# Side-chain changes in a minibinder against a clostridial PTS EIIA domain

The site on this target, a PTS EIIA type-1 domain-containing protein from Clostridia, poses a mixed chemical problem. Its strands expose aliphatic and aromatic side chains beside histidines, while the surrounding loops carry several carboxylates. A binder has to cover the nonpolar surface while accommodating polar groups that would otherwise bond to water.

Target sequence: MFSIFKKDKLKFVSPVKGKLKSLDNVEDEVIVNRDLGDGFAIEPMDTKIVSPIDGKVTLVFKTLHAIAIENEDGPDILIHIGLDTVRLKGEGFKSFCEVGQTVKKGDLLMEVDFEGIKDRVSSCDVIVLAQENVDFKILKENQIVQCGEKEIVEVK

Starting binder, a helical design of 65 residues: SAVRAAKYAASLLAEEEGVPADGDIEEFERRFREYLRENDIEKILEGVDEDELRRVLEEVARRFQ

Predicted complex (target, then binder):
Amino acid sequence: MFSIFKKDKLKFVSPVKGKLKSLDNVEDEVIVNRDLGDGFAIEPMDTKIVSPIDGKVTLVFKTLHAIAIENEDGPDILIHIGLDTVRLKGEGFKSFCEVGQTVKKGDLLMEVDFEGIKDRVSSCDVIVLAQENVDFKILKENQIVQCGEKEIVEVK
Amino acid sequence: SAVRAAKYAASLLAEEEGVPADGDIEEFERRFREYLRENDIEKILEGVDEDELRRVLEEVARRFQ
């Protein structure tokens, strides 16, 4: 009983349609070194970013490039949208969430005009980072995953 | 947790602007509090005491020097 509930809290869905990859293939050494935690990344092929977990939004940067979500019985996460996107000061981003909001897997958080911003940023990677010391196994590495797709990663 | 969120925000500051020379942690803390205010995220320090914050900033400064 207890392990079943904990396992359900360790399940992630894809936050965006795109190509799933390891953090080893993100173009940022801080992230590659896991200085900000382990996780996974997706090269986006669509504009909609959804919550990969059930939880509560605890942080939305004013520039909209990062969102934190608290997971009561599993790892809290940070979603970092693109690299060098903070300098856009929110241009190309539209928020559908706010601090304090309860969300479920697949709930819309953000829409991002990746085609419009891609030439002004280092990367459009959508990066999910765990705030606790957990490790991820990438189940569908280098495959195209759909928005909200289940069983794309596993917490070891 | 509040400590991990503070570490994340401090790491972003360090990545964007670097850390103060010679390990000037007082300057780093001052810049960090300004950064939180500029981004309207000062609330992440709720539940983080001063000793915890200092340890977080020292850890981040060591990583990004």

All structures and effects on binding here come from a computer model, and none is measured. Every mutation is in the binder, and each mutant is compared with the baseline, the best design up to that point.

## Mutant 1: isoleucine in place of Tyr35

Predicted binding is reduced. In the baseline, Tyr35 on helix 2 rests against target Phe61, but with isoleucine the model finds no reliable placement for the binder. A shorter, branched side chain may be a poor substitute for the ring. Tyr35 stays.

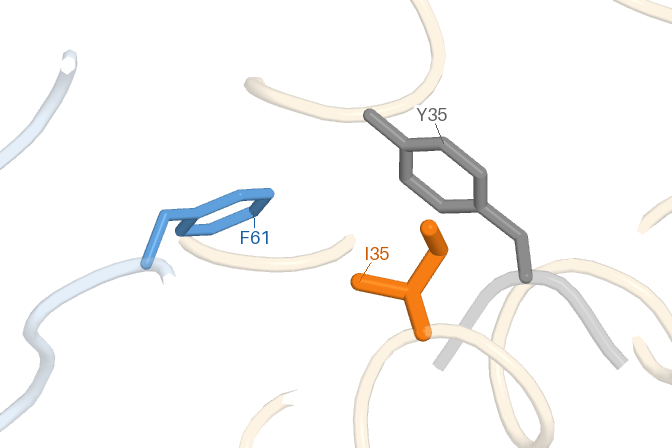
Isoleucine in place of Tyr35 near target Phe61, with the old side chain gray, the new one orange and target residues blue. In every panel, a dashed line is a polar contact in that particular model; a bond that most other predictions lack is treated as absent in the text.

## Mutant 2: glutamine in place of Ser1, tyrosine in place of Leu13, valine in place of both Tyr35 and Ile41

The calculation disfavors this set, and the bound arrangement is again uncertain. Ser1 and Leu13 have little or no contact to lose, whereas Tyr35 and Ile41 both meet target Phe61, and Ile41 also reaches target Leu59. Thinner packing there is a plausible cause, though no mutation is isolated. None is kept.

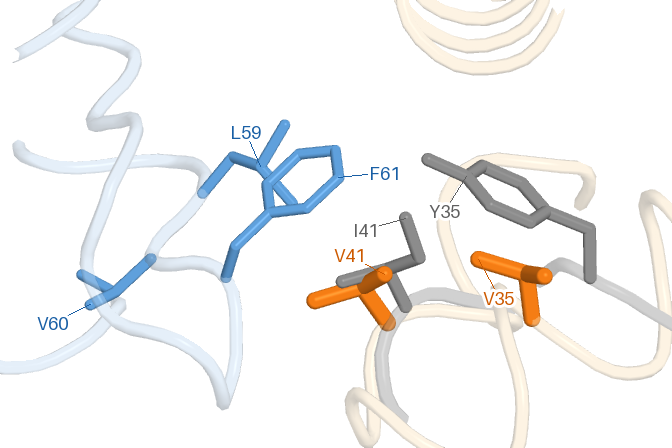
Valine in place of both Ile41 and Tyr35, with target Leu59, Val60 and Phe61.

## Mutant 3: aspartate in place of Ser1, methionine in place of Arg4

Predicted binding is essentially unchanged. Met4 still lies against target Gln131 but lacks arginine's hydrogen bonds to that residue's backbone and to target Asn133, while Asp1 only grazes the surface. New hydrogen bonds, from binder Tyr8 to the target Gln131 backbone and from binder Glu16 to target His65, may compensate. The starting design remains the baseline.

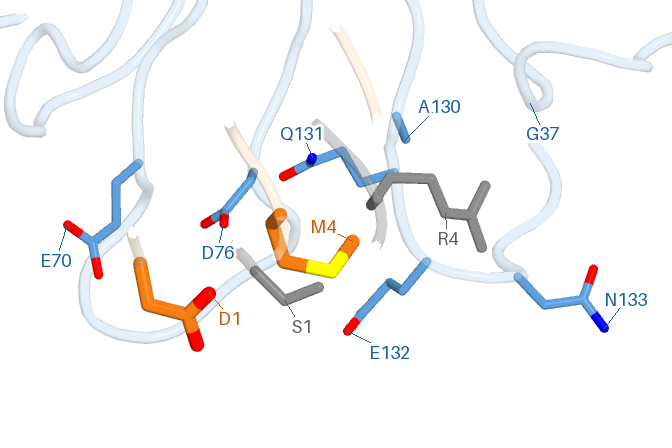
Methionine in place of Arg4 and aspartate in place of Ser1, near target Glu70, Asp76, Gln131 and Asn133.

## Mutant 4: arginine in place of Glu15

This mutation is predicted to be harmless but no help. Glu15 sits close to the like charge of target Asp28, and arginine turns that pairing into a salt bridge. The contacts do not explain why this brings no gain. The baseline keeps Glu15.

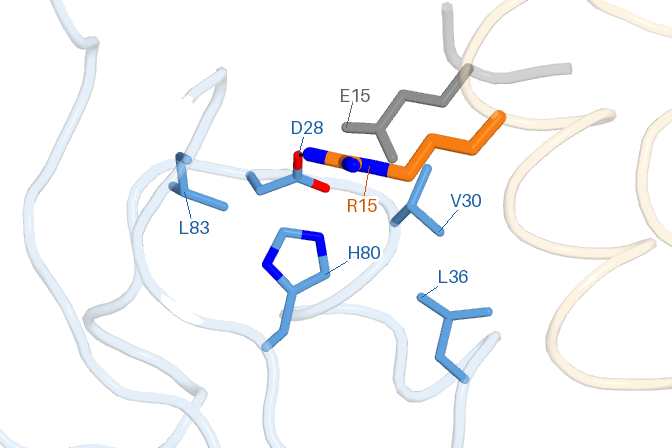
Arginine in place of Glu15, with target Asp28, Val30 and Leu36.

## Mutant 5: methionine in place of Asn39

By the model, this mutant is more likely to bind. Asn39 touches target Phe61, while Met39 lies across both Phe61 and Thr63 of the target and forms a backbone-to-backbone hydrogen bond with target Lys62. A flexible, nonpolar side chain probably suits the aromatic surface better than an amide does. Met39 enters the baseline.

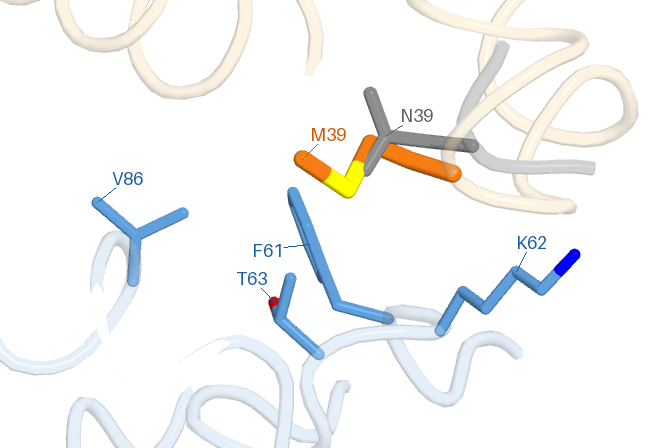
Methionine in place of Asn39, beside target Phe61, Lys62 and Thr63.

## Mutant 6: phenylalanine in place of Tyr8, arginine in place of Glu15

Predicted binding is greatly improved, and the binder shifts on the target. Tyr8 on helix 1 hydrogen-bonds to target His65 and His80 in the baseline. Phe8, lacking the hydroxyl, settles instead against target Asp76, Ile77, Leu78 and Gln131. Arg15 forms a salt bridge with target Asp28 and leans on target Val30.

In the new pose, binder Arg4 gains a salt bridge to target Asp76 and binder Ser1 a backbone hydrogen bond to target Glu70, while contacts with target Asn133 and Val86 are lost. Since Arg15 alone is neutral on the earlier baseline, removing the hydroxyl may be what lets the helix reseat, but Phe8 is not tested alone. Both mutations are carried forward.

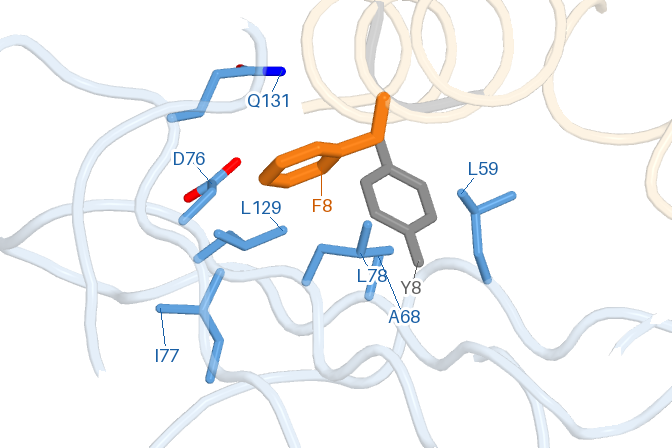
Phenylalanine in place of Tyr8, with the old binder laid onto the new pose, near target Asp76, Ile77, Leu78 and Gln131.

## Mutant 7: tyrosine in place of Ala5, threonine in place of each of Lys7, Ile44 and Phe64

Together these are predicted to be harmful. Tyr5 adds hydrogen bonds to target Thr58, Asp76 and the Glu70 backbone. However, the threonines give up most of the packing that Lys7 has with target Gln131, Ile44 with target Leu59, and Phe64 with target Val30 and Asp35. Binder Phe8 also loses part of its seat. The lost packing may outweigh the new polar bonds, and the set is dropped.

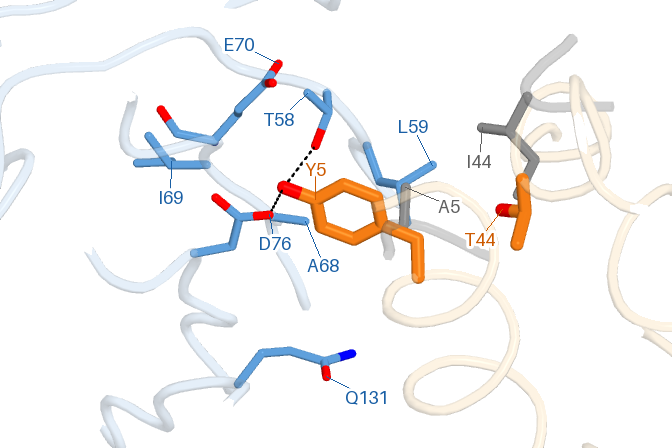
Tyrosine in place of Ala5 and threonine in place of Ile44, with target Thr58, Leu59, Glu70 and Asp76.

## Mutant 8: valine in place of Ser1, glutamate in place of both Leu12 and Arg63, tyrosine in place of Ile44

This mutant is strongly disfavored by the calculation. Leu12 nestles among target Phe61, Leu78 and His80. Glu12 hydrogen-bonds to target His65 and His80, but holding a carboxylate against nonpolar side chains probably carries a high desolvation cost. The other mutations may share the blame: Val1 loses the hydrogen bond to target Glu70, Tyr44 trades target Leu59 for Val99, and Glu63 hardly reaches target Asp35. The baseline stands.

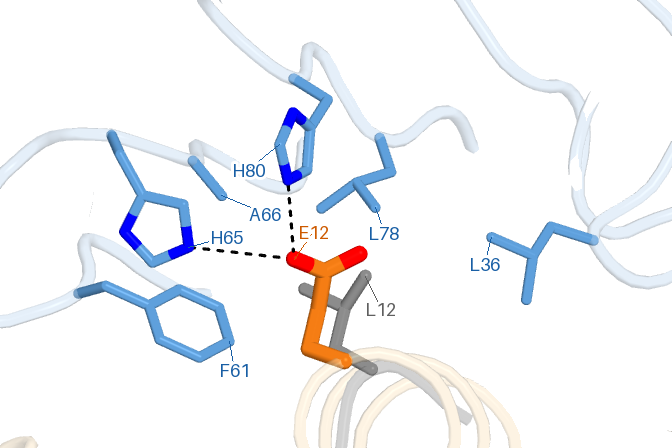
Glutamate in place of Leu12, among target Phe61, His65, Leu78 and His80.

## Mutant 9: asparagine in place of Arg4, glycine in place of Ser11, leucine in place of Val19, aspartate in place of Glu42

The calculation favors this combination. Arg4's salt bridges to target Asp76 and Glu132 give way to hydrogen bonds from Asn4 to target Asp76 and Gln131. Binder Lys7 now pairs with target Glu132, and binder Phe8 extends its packing to target Ala130. Positions 11, 19 and 42 make little or no contact before or after, so the compact amide is the likeliest contributor, though that is only an inference. All four join the baseline.

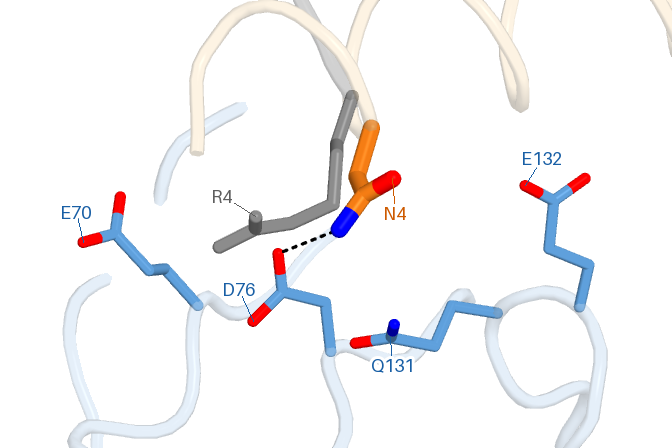
Asparagine in place of Arg4, with target Asp76, Gln131 and Glu132.

## Mutant 10: alanine in place of Ser1

By the model, the binder is about as likely to bind as before. Ser1 makes backbone hydrogen bonds to target Glu70 and Asp76, which Ala1 merely brushes. Bonds at a mobile chain end may be worth little. Ser1 is retained.

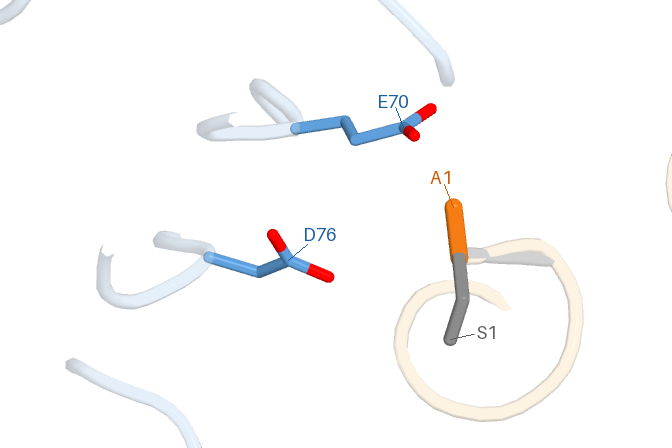
Alanine in place of Ser1, beside target Glu70 and Asp76.

## Mutant 11: glutamine in place of Tyr35, tryptophan in place of Phe64

The pair reduces predicted binding. Trp64 covers the same target residues as Phe64, namely Val30, Asp35 and Leu36, whereas Gln35 loses hold of target Phe61. Loss of the tyrosine ring would fit the earlier results with isoleucine and valine, although a cost from the bulkier tryptophan cannot be excluded. Neither is kept.

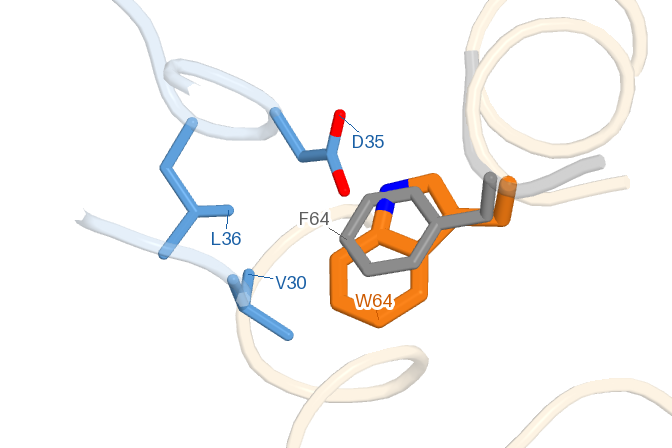
Tryptophan in place of Phe64, with target Val30, Asp35 and Leu36.

## Mutant 12: tyrosine in place of Asn4, serine in place of Lys7, leucine in place of Met39, valine in place of Ile41

The model rates this mutant less likely to bind. Tyr4 touches target Asp76 and Gln131 without asparagine's hydrogen bonds, Ser7 loses the salt bridge to target Glu132, and binder Ala5 leaves target Leu59. Leu39 and Val41 preserve their predecessors' contacts, so the cost may lie mainly along helix 1. The baseline is unchanged.

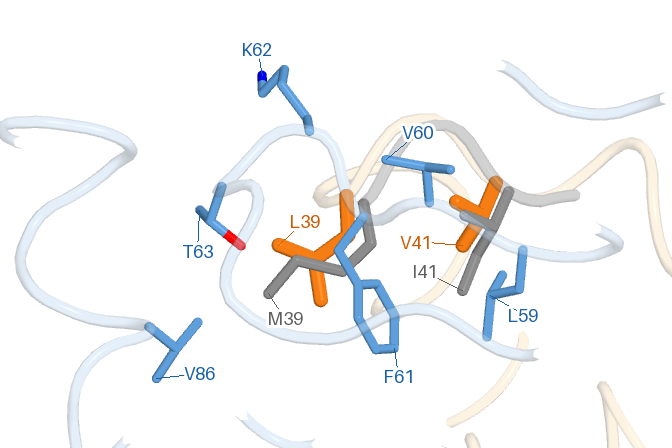
Leucine in place of Met39 and valine in place of Ile41, near target Leu59, Phe61, Lys62 and Thr63.

## Mutant 13: asparagine in place of Lys7

Predicted binding stays about level. The salt bridge to target Glu132 disappears, while binder Arg63 gains a hydrogen bond to the backbone of target Asp35. The bridge thus seems dispensable, and its loss alone is unlikely to explain the previous mutant. Lys7 stays.

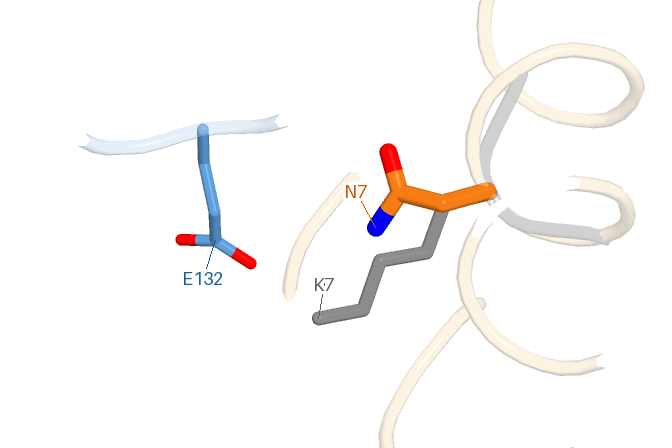
Asparagine in place of Lys7, next to target Glu132.

## Mutant 14: histidine in place of Ser1, tyrosine in place of Phe8, isoleucine in place of Ala9, lysine in place of Phe64

These mutations are predicted to be very harmful. His1 bonds to target Glu70 and Asp76, and Ile9 gains packing against target Phe61. Tyr8 hydrogen-bonds to the target backbone at Leu36, Ala130 and Gln131 but leaves target Asp76 and Ile77, and Lys64 all but abandons the patch around target Val30. An altered seat for the ring and lost nonpolar cover may outweigh the additions. The set is discarded.

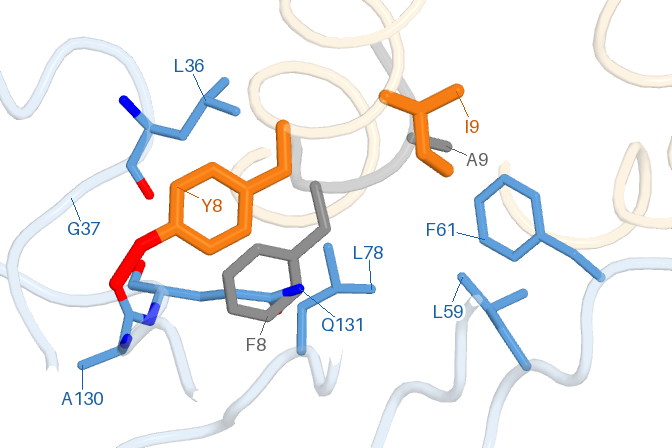
Tyrosine in place of Phe8 and isoleucine in place of Ala9, with target Leu36, Phe61, Leu78, Ala130 and Gln131.

## Mutant 15: leucine in place of Glu16, tryptophan in place of Asp40

The calculation neither favors nor disfavors this pair. Position 16 only skims target Val86 with either side chain, and Trp40 rests on target Lys62 as Asp40 does. The added nonpolar bulk apparently finds nothing new to cover, and it is not adopted.

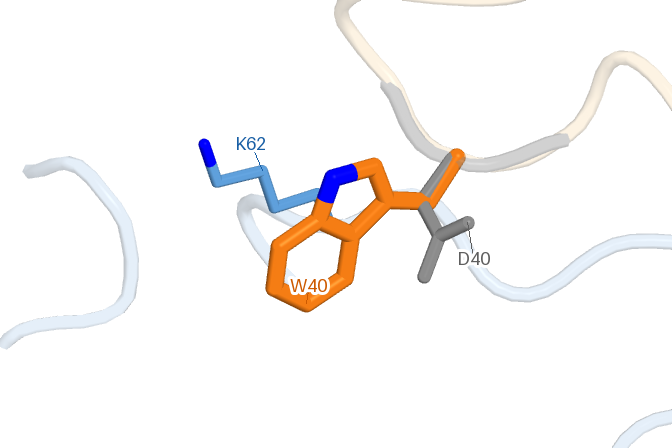
Tryptophan in place of Asp40, beside target Lys62.

## Mutant 16: valine in place of Lys7, alanine in place of both Phe8 and Arg15, tyrosine in place of Leu12

Predicted binding is sharply reduced. The model cannot place this binder with confidence, so its new contacts are unknown. The mutations remove the ring lying on target Leu78 and the charges paired with target Asp28, Asp84 and Glu132, while Tyr12 may crowd the space that leucine fills. Their separate effects cannot be told apart, and none is kept.

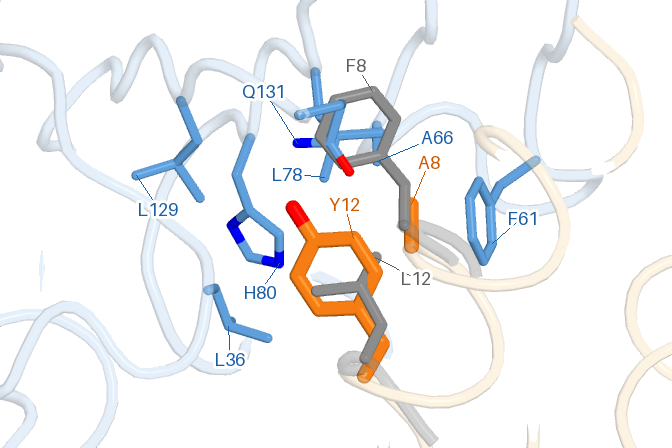
Tyrosine in place of Leu12 and alanine in place of Phe8, near target Phe61, Leu78, His80 and Gln131.

## The resulting design

Mutant 9 is the best overall and is, by the model, far more likely to bind than the start, with a confidently predicted interface. It differs from the start at Asn4, Phe8, Gly11, Arg15, Leu19, Met39 and Asp42.

Final sequence: SAVNAAKFAAGLLAREEGLPADGDIEEFERRFREYLREMDIDKILEGVDEDELRRVLEEVARRFQ

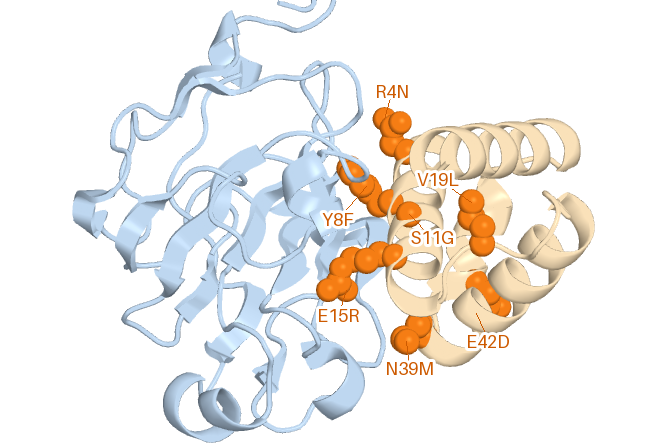
The final complex, with the target pale blue, the binder pale orange and side chains that differ from the start as orange spheres.

## What this target wants from a binder

The predictions favor a nonpolar center on helix 1, with Phe8 against target Ile77, Leu78 and Ala130, and Leu12 among target Phe61, Leu78 and His80. Around target Leu59 and Phe61, they favor aromatic Tyr35, long and flexible Met39, and aliphatic Ile41 and Ile44, while Phe64 covers target Val30 and Leu36. Met39 is the only gain traced to a single mutation.

At the rim, the favored design has a short hydrogen-bonding amide, Asn4, beside target Asp76 and Gln131, and a positive Arg15 facing target Asp28 and Asp84. Binder positions 1, 7, 16 and 40 tolerate some change.

The predictions argue against removing the ring at position 35. On the evidence of combined mutations, they also disfavor a charge at 12 or 64 and either tyrosine or alanine at 8. Above all, they favor preserving nonpolar packing, since added hydrogen bonds repeatedly fail to make up for its loss.